Student: The target is a DUF2116 family Zn-ribbon domain-containing protein from Bacteroidota, possibly just one domain of it, and the binder is a nanobody.

Target sequence: MEKKCCGFCHQSIVGRPDKKFCDDQCRSAFNNKTNSALNSKMRHINGVLKKNRNILERLYIEKNRARKHIYERKIQELGFIFNFYTHTEELEDGKICYYCYDYGYIPIKQGELAVIKVK

Starting nanobody: QVQLVETGGGLVQAGGSLRLSCAASGNISRIFSMGWFRQAPGKQRELVAAILNGGGAEYADSVKGRFTISRDNTKGSVYLQMNSLKPEDTAVYYCAAGGGFYLTSSFSYWGRGTQVTVSS

Folding the sequences together gives this model.
Amino acid sequence: MEKKCCGFCHQSIVGRPDKKFCDDQCRSAFNNKTNSALNSKMRHINGVLKKNRNILERLYIEKNRARKHIYERKIQELGFIFNFYTHTEELEDGKICYYCYDYGYIPIKQGELAVIKVK
Amino acid sequence: QVQLVETGGGLVQAGGSLRLSCAASGNISRIFSMGWFRQAPGKQRELVAAILNGGGAEYADSVKGRFTISRDNTKGSVYLQMNSLKPEDTAVYYCAAGGGFYLTSSFSYWGRGTQVTVSS
């Protein structure tokens, strides 16, 4: 006879075949531990997105005075991570705009990108 | 840490076709671009094609209209369909991946390469 074990405290449990926890206290503790790990992942992702968005905002303000395009190396030196964005949009010319909330970037060519603001 | 493995190279007559495949494994969380570079004997390694997460692609002028890059986001794979091959396409083809987009310096990870030879 195989003993079933609680998913949190690992003590033997008796009950229906689908029972996973000793009681509501063990179920709550398991869920709280799982939710803590999820919240940590979400804070990390949101932190990267917010940093990316703030970098784009800074560059947007700066480019209005000097250059139309920004070099990839410059934005990466500020800590930008291209693979973290909230959504995309295909433009009429086939280029893709990547958004970090209310700012975006468009990869162009030769290590250049344009920075835009959602209106 | 990312590992890249190329397949699909070989010998083909001019006018023929080959399809290159590259599988990426490991920690791919910061990879934005994947692509193909090539190096012929005595020449510098050059970009052939690159594709970004989200679908944007760029091609070297010498291959536009003949080569097509595609990416399978579910498998972490990138492909190069090479049509209308010419002897000057003969080279070692390298799969590459990185966190930037189209410059050689934007690619941090490289495969071992696969030989493509186009006979006249």
């Amino acid at each position: 006879m195989e003993k079933k074990c609680c998913g949190f405290c690992h003590q033997s449990i008796v009950g229906r075949p689908d029972k996973k926890f000793c009681d509501d206290q063990c179920r709550s503790a398991f869920n709280n531990k799982t939710n803590s790990a999820l919240n940590s992942k979400m804070r990390h992702i949101n932190g990267v997105l917010k940093k990316n968005r703030n970098i784009l905002e800074r560059l947007y303000i700066e480019k209005n005075r000097a250059r139309k395009h920004i070099y990839e190396r410059k934005i990466q030196e500020l800590g930008f991570i291209f693979n973290f964005y909230t959504h995309t949009e295909e433009l009429e010319d086939g280029k893709i705009c990547y958004y970090c909330y209310d700012y975006g970037y468009i990869p162009i060519k030769q290590g250049e990108l344009a920075v835009i603001k959602v209106k | 840490q990312v590992q890249l493995v190329e397949t699909g190279g070989g010998l083909v007559q001019a006018g023929g076709s080959l399809r290159l495949s590259c599988a990426a494994s490991g920690n791919i969380s910061r990879i934005f671009s994947m692509g193909w570079f090539r190096q012929a004997p005595g020449k510098q390694r050059e970009l052939v094609a690159a594709i970004l997460n989200g679908g944007g692609a760029e091609y070297a002028d010498s291959v536009k209209g003949r080569f097509t890059i595609s990416r399978d986001n579910t498998k972490g794979s990138v492909y190069l369909q090479m049509n209308s091959l010419k002897p000057e396409d003969t080279a070692v083809y390298y799969c590459a991946a990185g966190g930037g987009f189209y410059l050689t310096s934007s690619f941090s990870y490289w495969g071992r390469g696969t030989q493509v030879t186009v006979s006249s």

Where is the site?

Tutor: It spans the target's helical residues E72, R73 and Q76, a loop around F82, N83 and Y85, strands carrying I96, Y98 and P107, and a loop at Q110 and G111. Numbering is sequential along each chain, with no antibody scheme. Every structure and outcome here is computed, not measured.

Student: Is the G56N+L103R variant worth pursuing for binding?

Tutor: Yes, it is predicted to bind better. In CDR2, glycine only grazes target I96, whereas N56 rests against it and hydrogen-bonds to target Y98. In CDR3, R103 keeps leucine's contact with target G111 but gives up Q110, which binder Y102 picks up. Binder G54 gains a backbone bond to target Y98 as binder N53 loses its own. N56 looks helpful, though neither swap is isolated. Both enter the running best.

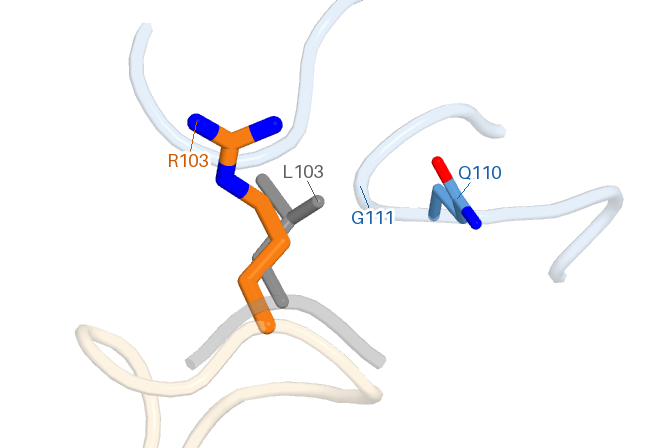
L103R beside target Q110 and G111, with the old side chain gray, the new one orange and target residues blue. In every panel, a dashed line is a polar contact in that particular model; the text counts only contacts that most of the models share.

Student: Does I31Q+G55Y make this nanobody a weaker binder?

Tutor: Yes, far weaker by prediction, with no reliable placement on the target. I31 in CDR1 only brushes target N83, and G55 in CDR2 lies lightly against target I96 and Y98. A tyrosine ring may not fit there, or the loop may need glycine's flexibility. The running best stands.

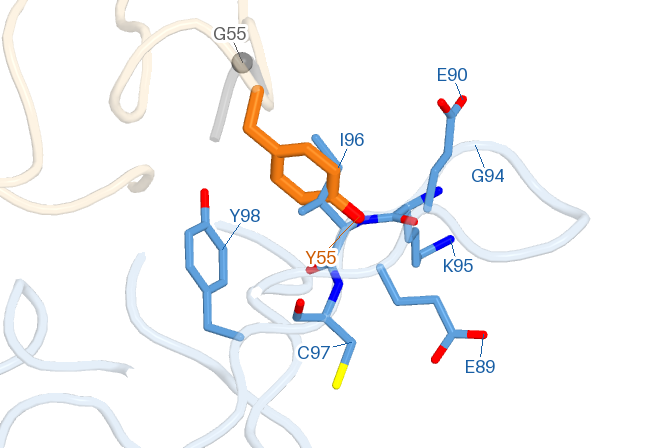
G55Y laid onto the earlier pose, near target K95, I96 and Y98.

Student: Does binding get worse or better with G54A+F101T?

Tutor: Better, the predictions say. A54 in CDR2 keeps its backbone bond to target Y98 and adds nonpolar contact with I96 and Y98. In CDR3, T101 gives up phenylalanine's reach to target G111, E112 and L113, but still meets F82 and P107. It keeps the backbone bond to target E72 and adds one from its hydroxyl, a natural partner for a carboxylate. Either swap could explain the gain, and both carry forward.

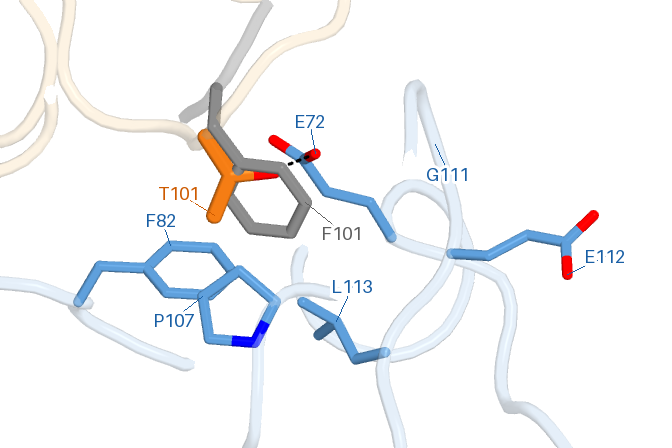
F101T among target E72, F82, P107 and L113.

Student: Is R30S+T104E worth pursuing?

Tutor: No, predicted binding is much worse, and the complex becomes uncertain. R30 in CDR1 leans on target I81, which serine is probably too short to reach, while T104 in CDR3 has no consistent target partner. The contacts don't explain so large a drop. Neither swap is kept.

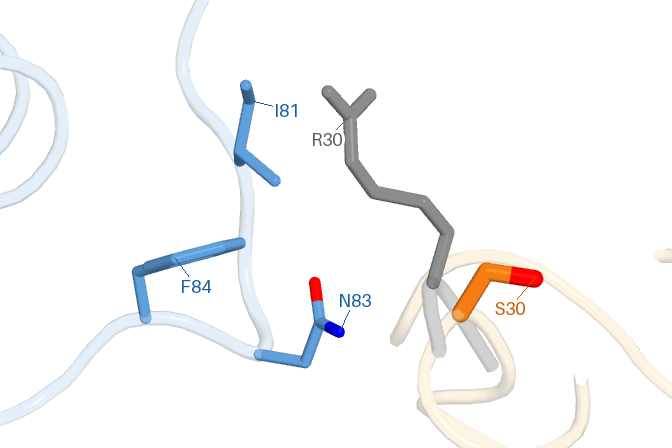
R30S laid onto the earlier pose, near target I81, N83 and F84.

Student: Does I31N+S106G weaken binding?

Tutor: Yes, sharply in the prediction, which finds no dependable arrangement. Glycine removes the CDR3 hydroxyl that bonds to target E72, a plausible cost. But I31, despite its faint contact with target N83, has now been made polar in two losing variants, so it may help shape CDR1. The running best is unchanged.

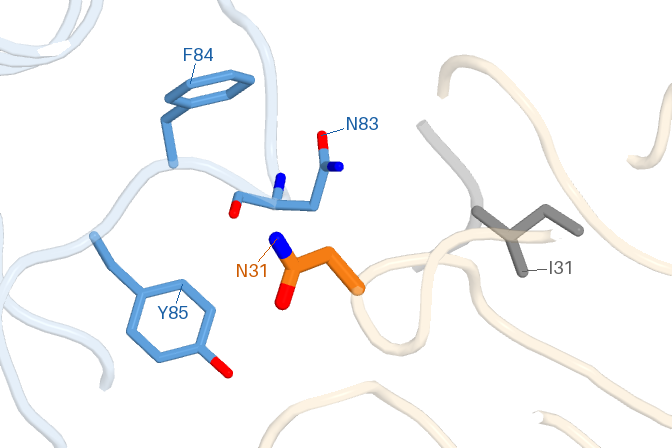
I31N laid onto the earlier pose, near target N83, F84 and Y85.

Student: Worse or better with S29R+G100D?

Tutor: Far worse, most likely, with no convincing modelled complex. S29 in CDR1 bonds to target N83 through its backbone, which arginine could in principle preserve. G100 in CDR3 skims target E72, Q76 and F82, so aspartate might crowd that spot and repel E72. Both swaps are dropped.

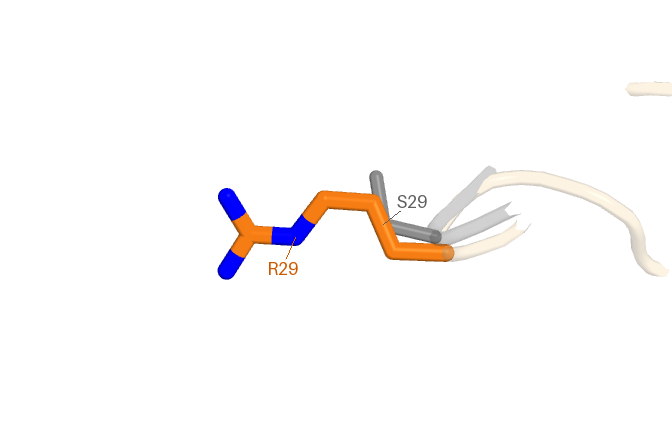
S29R laid onto the earlier pose, with no target residue close enough to draw.

Student: Is R30D+G99Y worth pursuing?

Tutor: Not for binding, which is predicted to be about the same. D30 loses arginine's contact with target I81 and just brushes N83. In CDR3, Y99 touches target F82 as faintly as glycine does, so its ring seems to add little. Binder N56 and E58 gain bonds to the backbone of target I96 and Q110, respectively, without net benefit. The running best stays, though R30 evidently can be replaced.

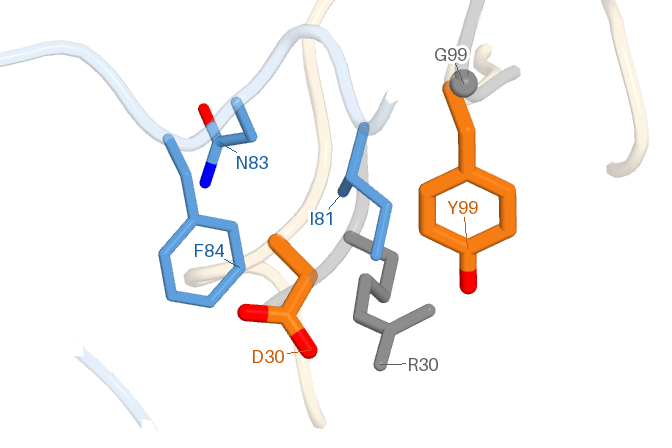
R30D+G99Y near target I81, N83 and F84.

Student: Does R30L+G55I+Y102N make it a weaker binder?

Tutor: Yes, predicted to be much weaker, without a trustworthy pose. Besides replacing the arginine beside target I81, it puts a branched side chain at binder G55 and removes the CDR3 tyrosine lying along target P107, K109 and Q110. Asparagine probably can't cover that surface, but the blame can't be divided. Nothing carries forward.

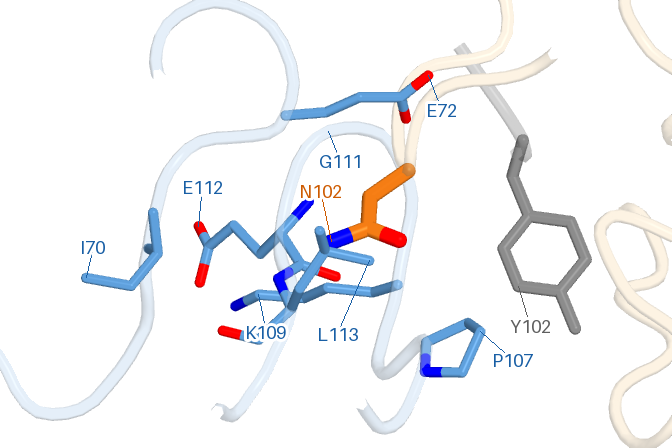
Y102N laid onto the earlier pose, near target E72, P107 and K109.

Student: Does G55L+Y102H make binding worse or better?

Tutor: Much worse, by prediction, and again the nanobody finds no clear position. Leucine adds bulk beside target I96 and Y98, while histidine offers target P107, K109 and Q110 a smaller, more polar ring. Every large residue at binder position 55 has fared badly, though always with other swaps. The running best holds.

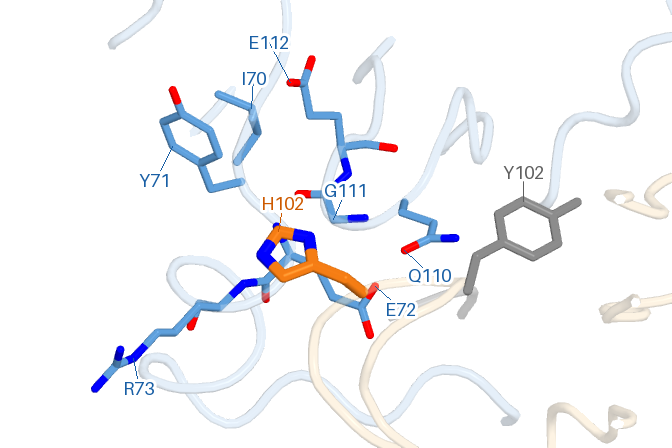
Y102H laid onto the earlier pose, near target E72, Q110 and G111.

Student: Is R30S+G99N worth pursuing?

Tutor: Yes, it is expected to bind better. Where glycine only skims target F82, N99 nestles against F82 and N83, bonding to their backbone and to the N83 side chain. An amide can both donate and accept hydrogen bonds, which suits this loop. S30 trades contact with target I81 for a light touch on N83. Since R30S also appears in a losing variant, I infer that N99 supplies the gain. Both join the running best.

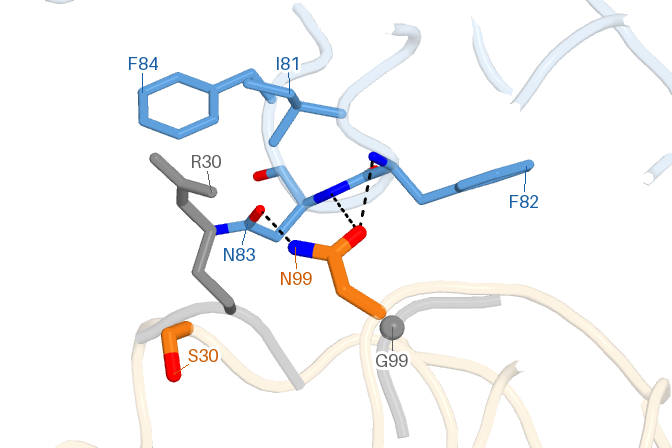
G99N+R30S beside target I81, F82, N83 and F84.

Student: Does S30N+S106L weaken binding?

Tutor: Yes, greatly, according to the prediction. N30 grazes target N83 just as serine does. S106, however, now hydrogen-bonds to target E72 and Q76, and leucine merely presses against them. Binder N99 also loses its hold on target F82. Placing a nonpolar group against polar partners is the likelier culprit, which fits the earlier loss with S106G. Both serines stay.

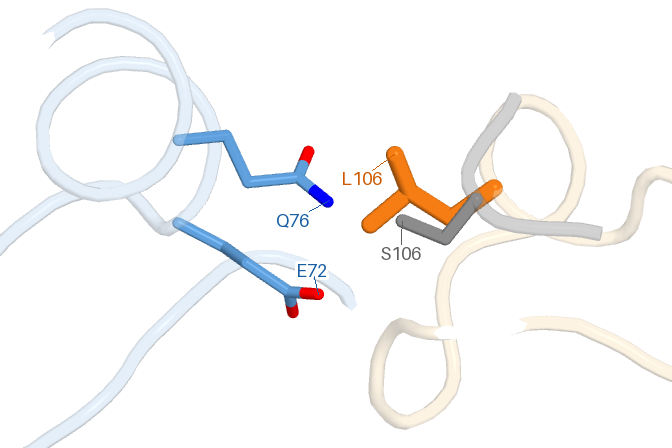
S106L beside target E72 and Q76.

Student: Worse or better with E58Q+G100H+Y102R?

Tutor: Far worse, most likely, and no credible complex is predicted. E58, at the end of CDR2, lies against target K109 and bonds to the Q110 backbone; glutamine removes a charge that may complement the lysine. Histidine could crowd target E72 and F82, and arginine replaces the Y102 ring with a positive charge near target K109. Any could contribute, and none is kept.

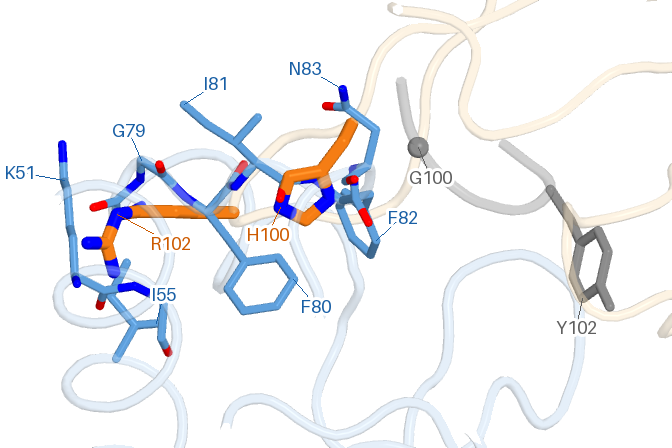
Y102R+G100H laid onto the earlier pose, with target L78, I81, F82 and N83 among those drawn.

Student: Is F32R+Y102V+R103S worth pursuing?

Tutor: No, it is predicted to bind far worse, with its placement unresolved. F32 in CDR1 sits among target F82, N83, Y85 and Y98, a largely aromatic patch that may resist a charge. Valine shrinks the side chain facing target P107. Serine removes R103's like charge near target R73, but probably also its bond to Q76. The running best remains.

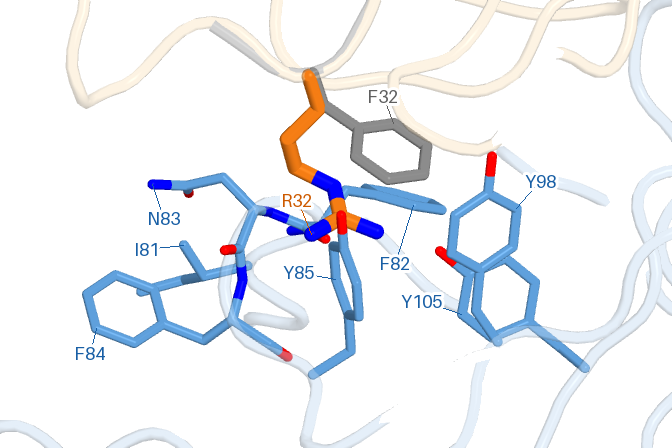
F32R laid onto the earlier pose, among target F82, N83, Y85 and Y98.

Student: Does F32E+L52I+N56R make it a weaker binder?

Tutor: Yes, far weaker in the modelling, which settles on no pose. Glutamate brings the opposite charge to that same aromatic patch. In CDR2, isoleucine reshapes the leucine that meets target Y98 and P107, and arginine may be too long to reproduce N56's bonds to target I96 and Y98. The causes can't be separated, and all are discarded.

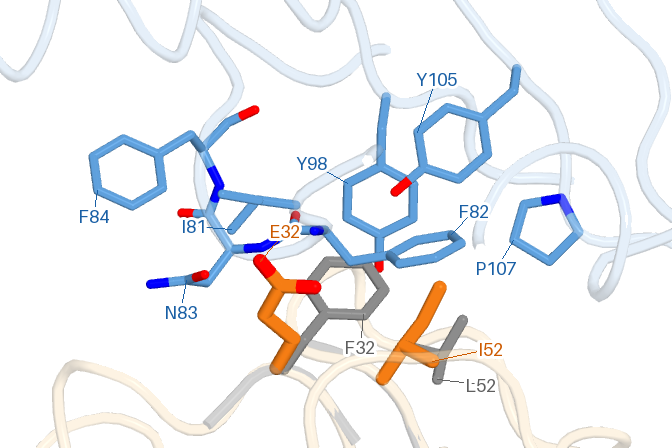
F32E+L52I laid onto the earlier pose, near target F82, Y98 and P107.

Student: Worse or better with S29Q+N53I+Y102Q?

Tutor: Much worse, the prediction says. Q29 keeps the backbone bond to target N83. In CDR2, I53 exchanges a hydrogen bond to target Y85 for nonpolar contact with Y85 and Y98. Q102 leaves target P107, K109 and Q110 for E72, and binder S106 loses its bond to target Q76. Losing tyrosine's broad contact is a plausible cause, since every variant replacing Y102 has fared badly. The running best stands.

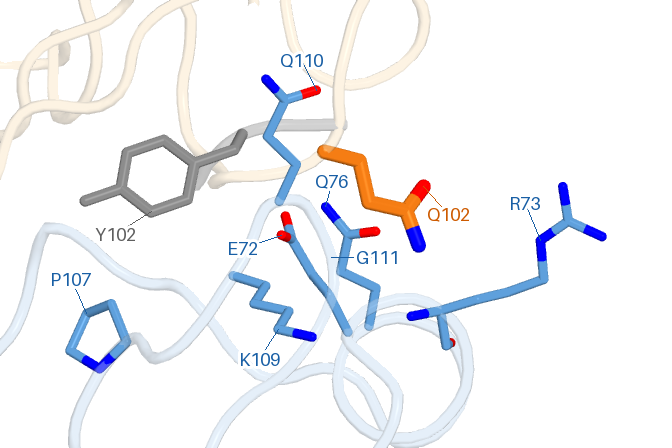
Y102Q with target E72, Q76, P107, K109 and Q110.

Student: Is F32M+R103L+T104E worth pursuing?

Tutor: Yes, predicted binding improves. M32, nonpolar and flexible, keeps phenylalanine's contacts with target F82, N83, Y85 and Y98. L103 loses the bond to target Q76 but removes the like charge beside R73, and its backbone bonds to E72, as binder Y102's now does. E104 only brushes target Q110, where threonine has no steady partner. Binder N53 loses its bond to target Y85, and binder N56 its bond to the I96 backbone.

Relief of repulsion may help, but no swap is isolated. T104E and R103 have each appeared on both sides of a gain or loss, so context seems to matter. All three swaps are kept.

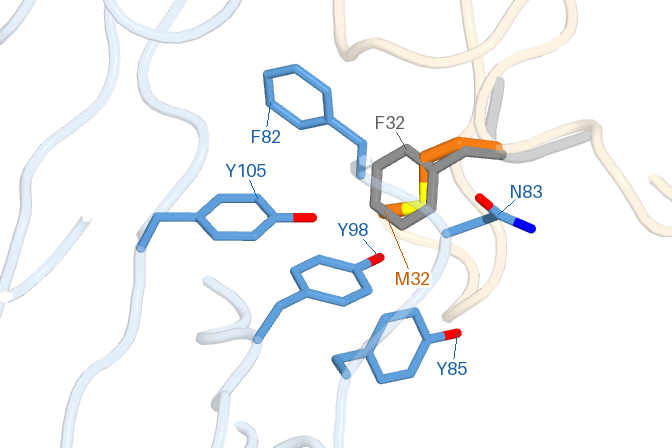
F32M among target F82, N83, Y85 and Y98.

Student: Which design is best overall?

Tutor: That one, with a confidently modelled interface and predicted binding far better than the start. It carries R30S+F32M+G54A+G56N+G99N+F101T+T104E, with position 103 back to leucine.

Final nanobody: QVQLVETGGGLVQAGGSLRLSCAASGNISSIMSMGWFRQAPGKQRELVAAILNAGNAEYADSVKGRFTISRDNTKGSVYLQMNSLKPEDTAVYYCAAGNGTYLESSFSYWGRGTQVTVSS

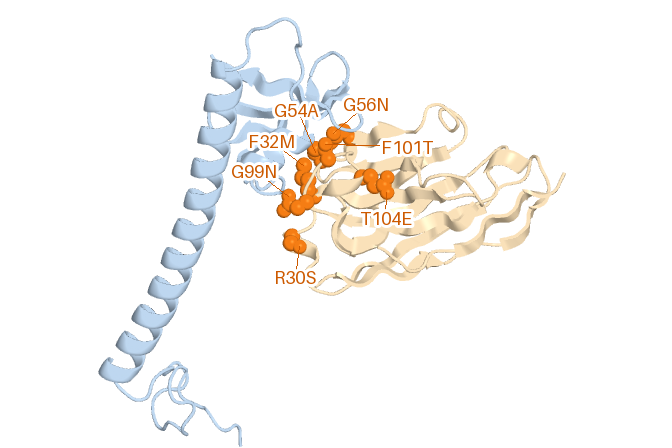
The final complex, target pale blue and binder pale orange, with side chains that differ from the start as orange spheres.

Student: So what does this target want from a binder?

Tutor: The predictions favor hydrogen-bonding partners around a nonpolar center. Target E72 takes hydroxyls from binder T101 and S106, plus backbone bonds from CDR3. The target's F82 and N83 loop suits an amide at binder position 99, and its aromatic patch suits methionine or phenylalanine at 32. Target I96 and Y98 suit a small alanine at 54 and asparagine at 56, while target P107, K109 and Q110 favor tyrosine at 102.

On the binder, the predictions argue against charge at 32, bulk at 55 or 100, polar replacements for I31, and losing Y102 or the S106 hydroxyl. Those warnings come from combined swaps, so each remains an inference.